# Reading an antibody interface on a Streptomyces ferredoxin, swap by swap

The surface this antibody Fv covered on Streptomyces ferredoxin was a patchwork of short helices, loops and a stretch of strand. Glycines left the backbone open to hydrogen bonds, prolines and aliphatic side chains offered small hydrophobic footholds, and charged residues lay alongside them.

Target sequence: MSGRPDADRDTSAAAPESGAGTQTWRVRVDATACMGTGICAGVAPGRFRVRDGVSHPTDEFVPPTQQVVDAAESCPLEAISVTHRDTGARIAPEE

Starting design: VH: QVQLVQSGAEVKKPGASVKVSCKASGYIFAYHLSHWVRQAPGQGLEWMGYILPHKGRTKYNEKFKGKATMTSDTSASTAYMELSSLRSDDTAVYYCARLDTETNAFLYWGQGTTVTVSS VL: DIVMTQSPSTLSASVGDRVTITCKASQSIDDYLAWYQQKPGKAPKLLISDASSLDSGVPSRFSGSGSGTEFTLTISSLQPDDFATYFCQQKYDASRTFGQGTKLEIK

Modelled complex:
């Protein structure tokens, strides 16, 4: 049974550091887990908006952006996920 | 009803420290950023940083790293900011503030705490 | 950090005047801009979010416009209650930089 395409197997084999600056990240919010606390928009203000009690990324695909990682790590309900666009490898939140 | 009530005015000598408090009510304190904003006499507003009580995460404006330390006590719904090694140019009004979740702008402000540093 | 520059620093005007305050960002911030009013001895009061959205209870004589790097706050007919200091603030990144302020004085 194939799991996620290469993502889980390849997390330890992440692309060489020299190539990382051209990568694109995918930002997702699980609307069923989101409580609309506004932490994500407070931590990463240009990257999320809260509307009707739910957080929405302003762009699904972004360049590597620390604020987006910070938002995912700060969410008390872990509603935000950040993955590599090409591989699906998890970037945030850890664990 | 969101309210932010700050500790009273302080007069300090150079080299001392001061700890300003901001008691929150009307919302779940642990799940909202507590921001601090400074205003020196006759000057503009400067964002100093925030704390997220739930995770203890902080972010500081580089200008205030080493000067300000932000902490919180979730059981008391209170944010704190300590200023160390006070100098006369630390004389200012210090505000705590909270963002409105929908607008992501500072809708809620404490009344301000005046810190005066003089010899 | 994103630098926010307001102009003018001080503006003298009379009741009934139309006044405009400008805020420039050092990079594009889309519409992630707020305006605040502050009177002496008081905390700032939010007027406008997202460049043009009036906060609840703010009089309709206030308006905001702009996107990208240039923004304006306009008061269409100045009232005595409007003499105050006005600040723009970017809310595009976490540093949330304020402009230096514009003091609106009675002429």
């Amino acid at each position: 049974m194939s799991g996620r395409p290469d993502a889980d197997r390849d997390t330890s084999a992440a692309a060489p550091e020299s190539g990382a600056g051209t990568q694109t990240w995918r930002v997702r919010v699980d609307a069923t887990a989101c409580m609309g606390t506004g932490i994500c928009a407070g931590v990463a203000p240009g990257r999320f908006r809260v509307r009707d009690g739910v957080s929405h990324p302003t762009d699904e695909f972004v360049p590597p952006t620390q604020q987006v990682v910070d938002a995912a790590e700060s969410c008390p309900l872990e509603a935000i996920s950040v993955t590599h666009r090409d591989t699906g490898a998890r970037i945030a939140p850890e664990e | 009803q969101v309210q932010l009530v700050q500790s009273g005015a302080e007069v300090k000598k150079p080299g001392a420290s001061v700890k300003v408090s901001c008691k929150a009510s009307g919302y779940i304190f642990a799940y909202h950023l507590s921001h601090w904003v400074r205003q020196a006499p006759g000057q503009g507003l400067e964002w100093m940083g925030y704390i997220l009580p739930h995770k203890g995460r902080t972010k500081y404006n580089e200008k205030f790293k080493g000067k300000a330390t932000m902490t919180s006590d979730t059981s008391a719904s209170t944010a704190y900011m300590e200023l160390s090694s006070l100098r006369s140019d630390d004389t200012a009004v210090y505000y705590c503030a909270r963002l409105d979740t929908e607008t992501n702008a500072f809708l809620y402000w404490g009344q301000g705490t005046t810190v005066t540093v003089s010899s | 950090d994103i630098v926010m520059t307001q102009s003018p620093s001080t503006l003298s005007a009379s009741v009934g005047d139309r006044v405009t305050i400008t805020c420039k960002a050092s990079q594009s911030i889309d519409d992630y801009l707020a305006w605040y009013q502050q009177k002496p001895g008081k905390a700032p009061k939010l007027l406008i979010s997202d460049a043009s959205s009036l906060d609840s209870g703010v009089p309709s004589r206030f308006s905001g416009s702009g996107s990208g790097t240039e923004f304006t706050l306009t008061i269409s007919s100045l009232q005595p209650d409007d003499f105050a200091t006005y600040f723009c603030q970017q809310k595009y990144d976490a540093s949330r930089t304020f402009g230096q302020g514009t003091k609106l004085e009675i002429k």

All structures and outcomes here were computed rather than measured, with each swap judged by comparing predicted interfaces. Every variant was built on the best design so far, called the parent. Binder positions carry H: for the heavy chain or L: for the light chain, target residues have no prefix, and numbering is sequential along each chain.

## N to Y at position H:104

Swapping N to Y at position H:104, in CDR-H3, made the design underperform badly in silico. The asparagine had rested against A41 and hydrogen-bonded to its backbone. The variant could not be placed reliably on the target, so its contacts were unknown, but a rigid aromatic ring was probably too bulky here.

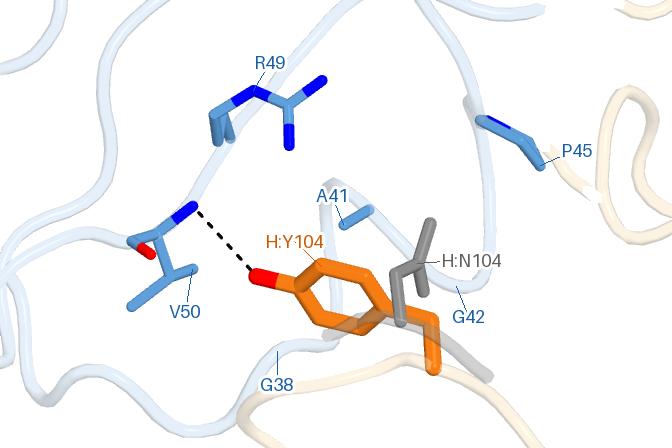
N to Y at position H:104, with the old side chain gray, the new one orange and target residues including G38, A41 and G42 blue. Here and below, any dashes link polar atoms that lie close in one sampled model; the text counts only contacts that most of the models share.

## Y to K at position H:50 and L to F at position H:52

This variant paired Y to K at position H:50 with L to F at position H:52, and it underperformed by a wide margin. Within CDR-H2, H:Y50 had grazed G42 and V43, while H:L52 lay against I39 and S74. No trustworthy binding arrangement emerged. Either a charge beside nonpolar surface or the larger ring could have been responsible.

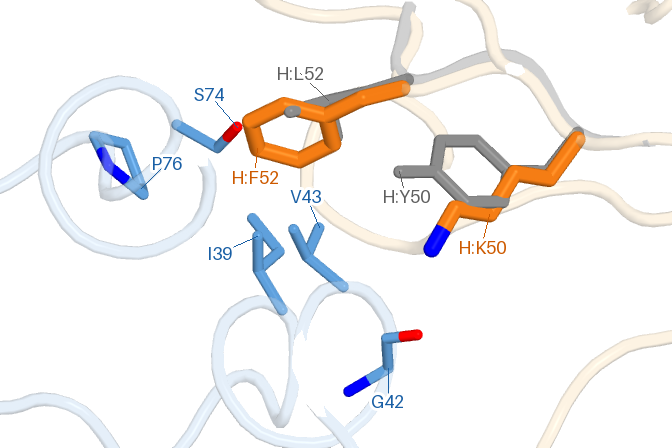
Y to K at position H:50 and L to F at position H:52, overlaid on the parent's pose near I39, V43 and S74.

## Y to L at position L:92

With Y to L at position L:92, in CDR-L3, the variant outperformed the parent in silico and replaced it. The tyrosine's backbone had hydrogen-bonded to that of G46, whereas leucine only brushed P45 and G46. Elsewhere, H:H32 settled against T37 and L:R96 lost its packing with P45. These contacts did not clearly explain the gain.

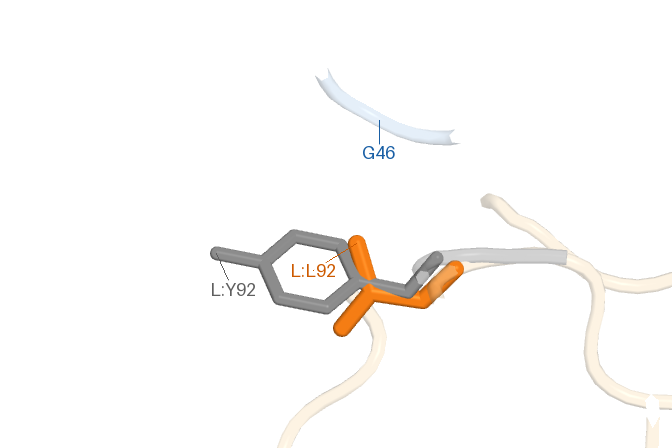
Y to L at position L:92, beside target G46.

## T to S at position H:101 and N to Q at position H:104

Two CDR-H3 swaps, T to S at position H:101 and N to Q at position H:104, together outperformed the parent and were carried forward. Serine traded threonine's packing against G38 for a hydrogen bond to the T37 backbone. Glutamine still leaned on A41, but bonded to the backbones of G38 and G42 instead of A41.

H:E102 lost a backbone hydrogen bond to R51. The new polar contacts plausibly suited this glycine-rich stretch, though neither swap could be credited alone.

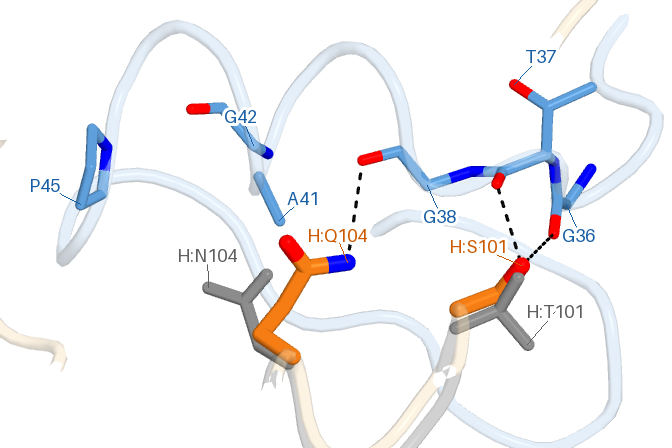
T to S at position H:101 and N to Q at position H:104, with target T37, G38, A41 and G42.

## Y to L at position H:31

Changing Y to L at position H:31, in CDR-H1, left performance about level, so the parent stayed. Leucine covered T37 and P76 as tyrosine had, suggesting that neither the ring nor its hydroxyl was essential.

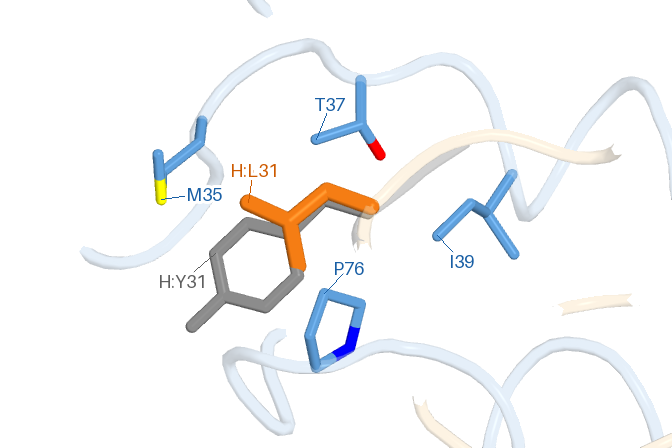
Y to L at position H:31, near target T37 and P76.

## E to H at position H:102 and Q to M at position H:104

The variant with E to H at position H:102 and Q to M at position H:104 underperformed severely in silico. Glutamate had lain along V50 and R51 and hydrogen-bonded to the D52 backbone; histidine merely skimmed V50 and G53. Methionine fitted against G38, A41 and V50 but could not reproduce glutamine's hydrogen bonds. Losing polar anchors at both positions probably outweighed the added packing.

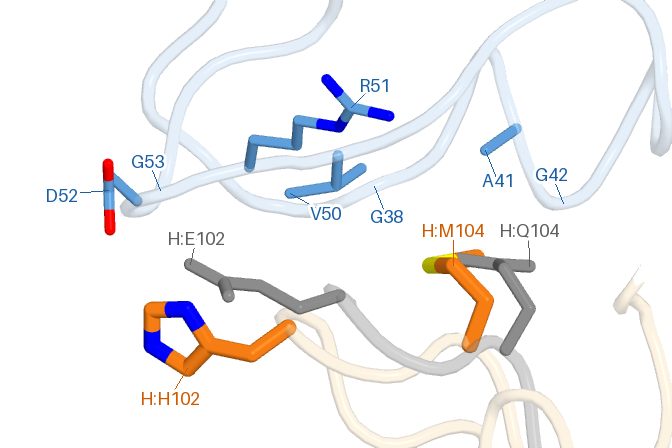
E to H at position H:102 and Q to M at position H:104, with target G38, A41, V50 and D52.

## Y to M at position H:50 and L to R at position H:52

Combining Y to M at position H:50 with L to R at position H:52 produced a variant that greatly underperformed. Methionine met V43, arginine hydrogen-bonded to S74 and the D70 backbone, and H:L33 reached I39. However, H:H32 lost its packing with T37, H:H54 its packing with P76, and H:R57 its bond to S74. The new contacts may have come at their neighbors' expense.

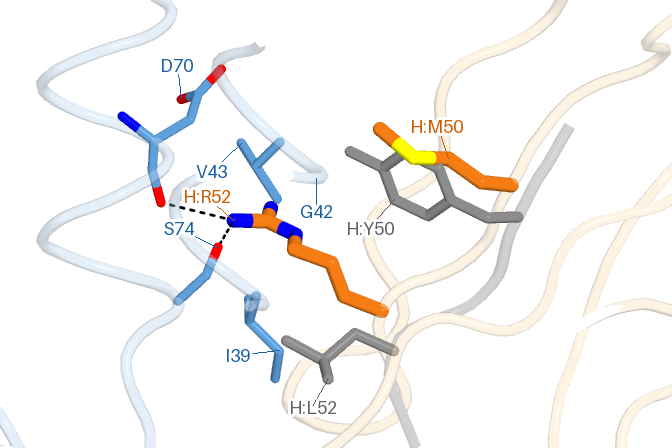
Y to M at position H:50 and L to R at position H:52, near target V43, D70 and S74.

## Y to F at position H:31

A swap of Y to F at position H:31 roughly matched the parent and was not kept. Phenylalanine stayed against P76 but no longer covered T37, which suggested that this residue's contact with T37 mattered little.

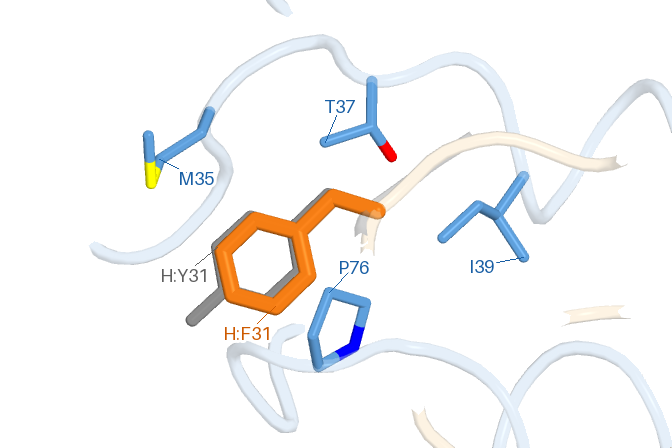
Y to F at position H:31, with target M35, T37, I39 and P76.

## Y to N at position H:31 and H to S at position H:32

Together, Y to N at position H:31 and H to S at position H:32 made no clear difference in silico, and the parent stood. Asparagine kept the P76 contact and serine grazed I39, but both positions gave up packing against T37, and H:S101 lost its bond there. A regained backbone bond from H:E102 to R51 and a salt bridge from L:D50 to R51 may have compensated.

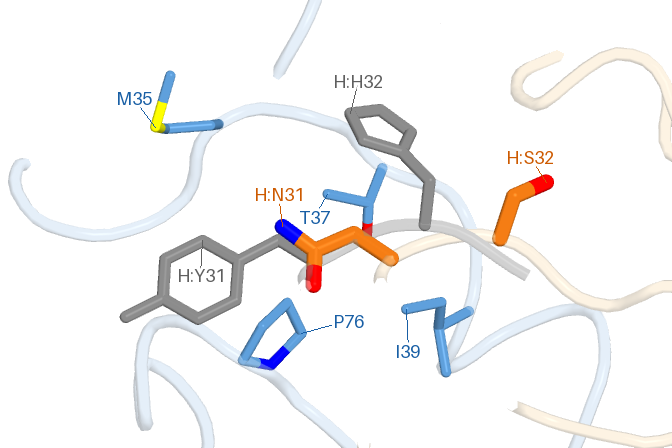
Y to N at position H:31 and H to S at position H:32, near target T37, I39 and P76.

## Y to R at position H:50

On its own, Y to R at position H:50 underperformed the parent. Tyrosine had made only glancing contact with G42 and V43, and arginine just reached V43. So small a change in contacts explained little, though a positive charge may have been costly beside this nonpolar patch.

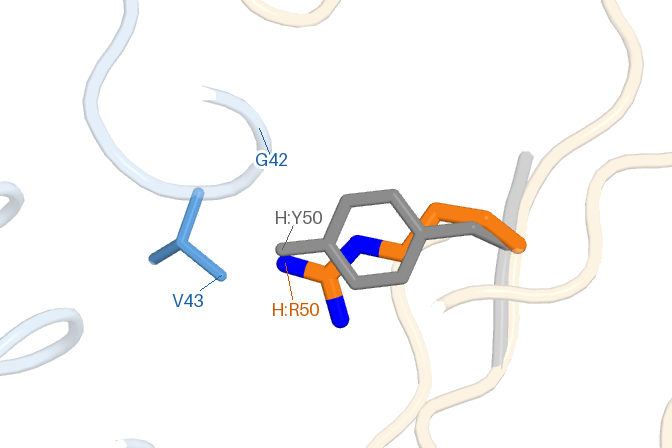
Y to R at position H:50, beside target G42 and V43.

## Y to L at position H:31 and Q to N at position H:104

Pairing Y to L at position H:31 with Q to N at position H:104 gave a near tie, and neither was adopted. Leucine held P76 but not T37. Asparagine bonded to the A41 backbone in place of G38 and G42. Meanwhile H:Y50 settled against V43, H:R57 against S74, and H:E102 recovered its backbone bond to R51. Either amide seemed workable at H:104.

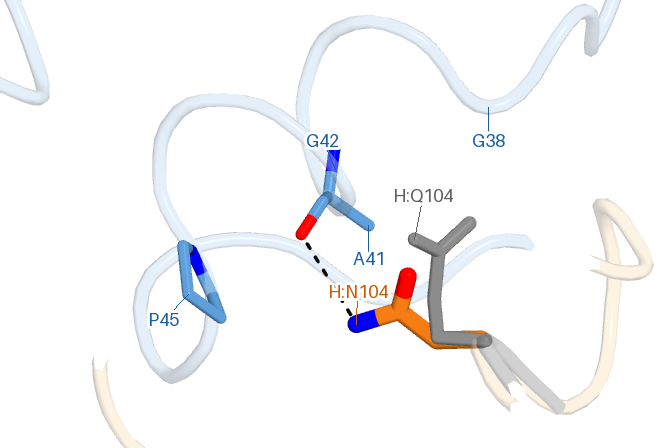
Q to N at position H:104, with target G38, A41, G42 and P45.

## L to Y at position H:33 and L to F at position H:52

The swaps L to Y at position H:33 and L to F at position H:52 underperformed drastically in silico. H:L33 had covered G42 and V43, and H:L52 had covered I39 and S74. The variant's placement was too uncertain to read contacts from. Aromatic rings may have overfilled spaces that suited leucine, although the two effects could not be separated.

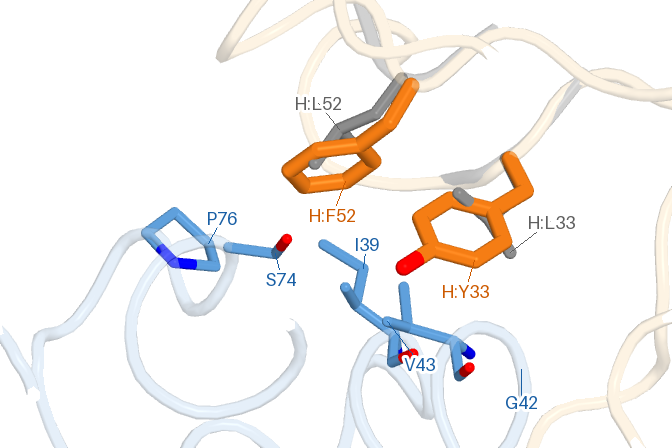
L to Y at position H:33 and L to F at position H:52, overlaid on the parent's pose near I39, G42, V43 and S74.

## R to K at position H:57 and Q to N at position H:104

With R to K at position H:57 and Q to N at position H:104, the design underperformed. The CDR-H2 arginine had formed a salt bridge with D70 and a hydrogen bond with S74; lysine only skirted them and V43. Asparagine again bonded to the A41 backbone, and L:R96 lost its bond to the G42 backbone. Since asparagine had been tolerated earlier, lysine or the combination was the likelier cause.

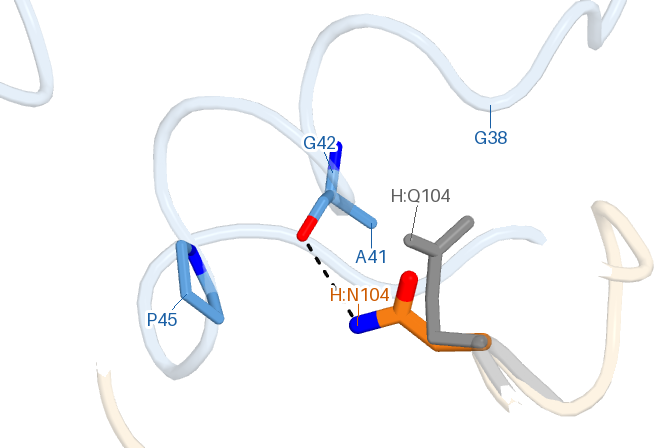
Q to N at position H:104, near target G38, A41 and G42.

## H to M at position H:54 and E to H at position H:102

A variant carrying H to M at position H:54 and E to H at position H:102 underperformed heavily. Methionine preserved the P76 contact, but H:H102 lost the bond to the D52 backbone and scarcely reached V50 and R51. Elsewhere, H:H32 left T37, H:Y50 met V43, and L:L92 gained a backbone bond with G46. This second large drop involving H:H102 pointed toward the glutamate's importance, without isolating it.

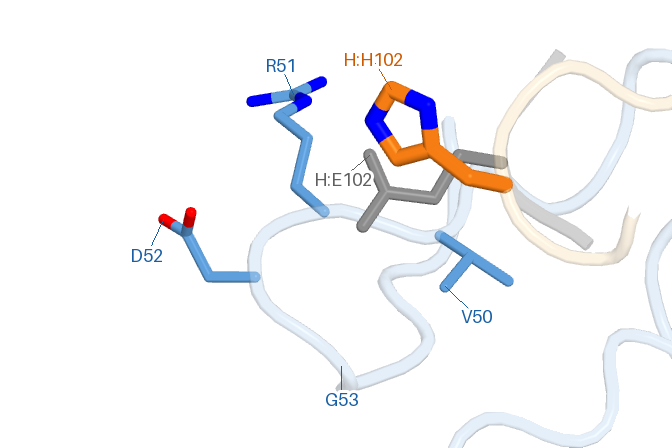
E to H at position H:102, with target V50, R51, D52 and G53.

## D to N at position L:93 and R to N at position L:96

In CDR-L3, D to N at position L:93 plus R to N at position L:96 performed on par with the parent, which was retained. Either residue at L:93 only brushed P45. L:N96 lacked arginine's bond to the G42 backbone and found no lasting replacement, so that bond appeared dispensable.

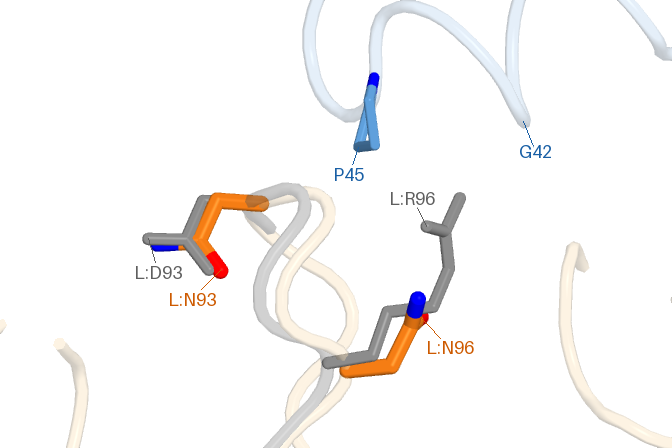
D to N at position L:93 and R to N at position L:96, near target G42 and P45.

## H to F at position H:54 and R to S at position H:57

Swapping H to F at position H:54 along with R to S at position H:57 outperformed the parent in silico, and both were kept. Phenylalanine lay against P76 as histidine had, perhaps offering the proline ring a better hydrophobic partner. Serine made no persistent target contact, giving up the D70 salt bridge and S74 hydrogen bond. Those interactions were evidently unnecessary in this combination, but which swap drove the gain remained open.

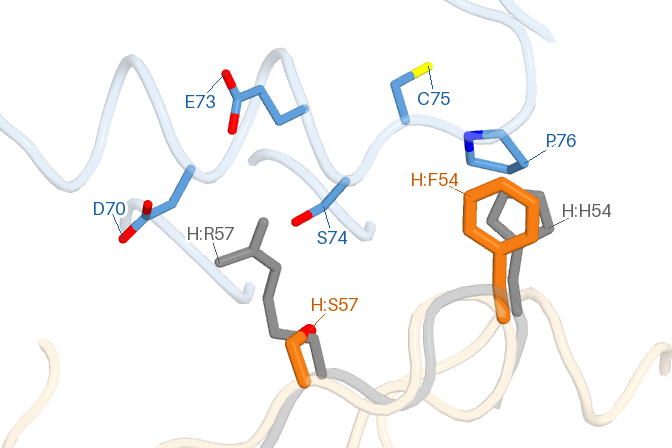
H to F at position H:54 and R to S at position H:57, with target D70, S74 and P76.

## F to Y at position H:54 and R to I at position L:96

The pair F to Y at position H:54 and R to I at position L:96 came out about even with the new parent and was not adopted. Tyrosine kept P76, and added packing against S74 and a hydrogen bond to its backbone. Isoleucine lost the G42 bond and had no stable contact. The swaps may have been individually neutral or may have offset each other.

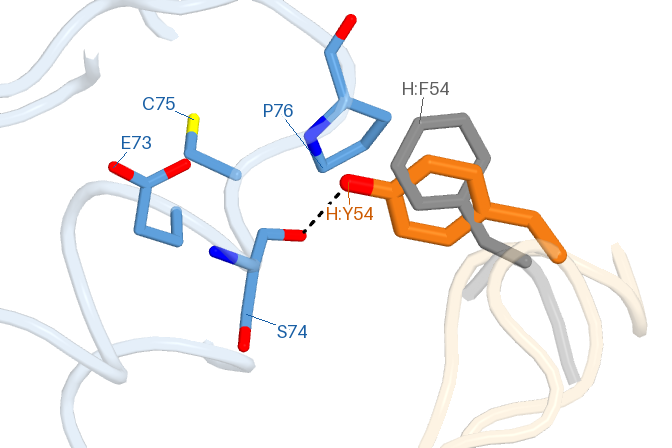
F to Y at position H:54, beside target S74 and P76.

## The resulting design

The best design overall far outperformed the start in silico, with a confidently predicted interface. It carried Y to L at position L:92, T to S at position H:101, N to Q at position H:104, H to F at position H:54 and R to S at position H:57.

Final design: VH: QVQLVQSGAEVKKPGASVKVSCKASGYIFAYHLSHWVRQAPGQGLEWMGYILPFKGSTKYNEKFKGKATMTSDTSASTAYMELSSLRSDDTAVYYCARLDSETQAFLYWGQGTTVTVSS VL: DIVMTQSPSTLSASVGDRVTITCKASQSIDDYLAWYQQKPGKAPKLLISDASSLDSGVPSRFSGSGSGTEFTLTISSLQPDDFATYFCQQKLDASRTFGQGTKLEIK

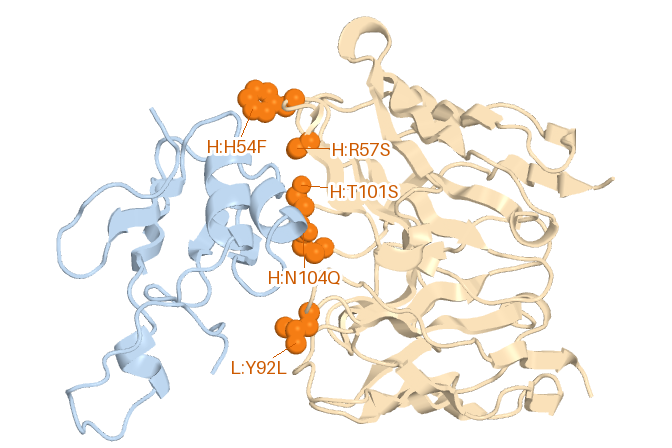
The whole final complex, with the target pale blue, the binder pale orange and side chains that differ from the start as orange spheres.

## What this target wants from a binder

The predictions favored a heavy-chain-led interface, with polar CDR-H3 side chains reaching exposed target backbone. That meant serine at H:101 for T37, an amide at H:104 for the stretch from G38 to G42, and glutamate at H:102 lying along V50 and R51 while bonding to D52 and G53.

Beside these, they favored modest hydrophobic contacts: leucine at H:33 against G42 and V43, leucine at H:52 against I39 and S74, tyrosine at H:50 by V43, and phenylalanine or tyrosine at H:54 over P76. In the light chain, L:Y32 met G46 and R49 but was never varied, and leucine was preferred to tyrosine at L:92. Positions H:31, L:93 and L:96 were permissive, and H:57 needed no salt bridge when serine accompanied H:F54.

The clearest things to avoid, by these predictions, were tyrosine at H:104 and arginine at H:50. Paired swaps also cautioned against larger residues at H:33 and H:52, histidine at H:102 and lysine at H:57.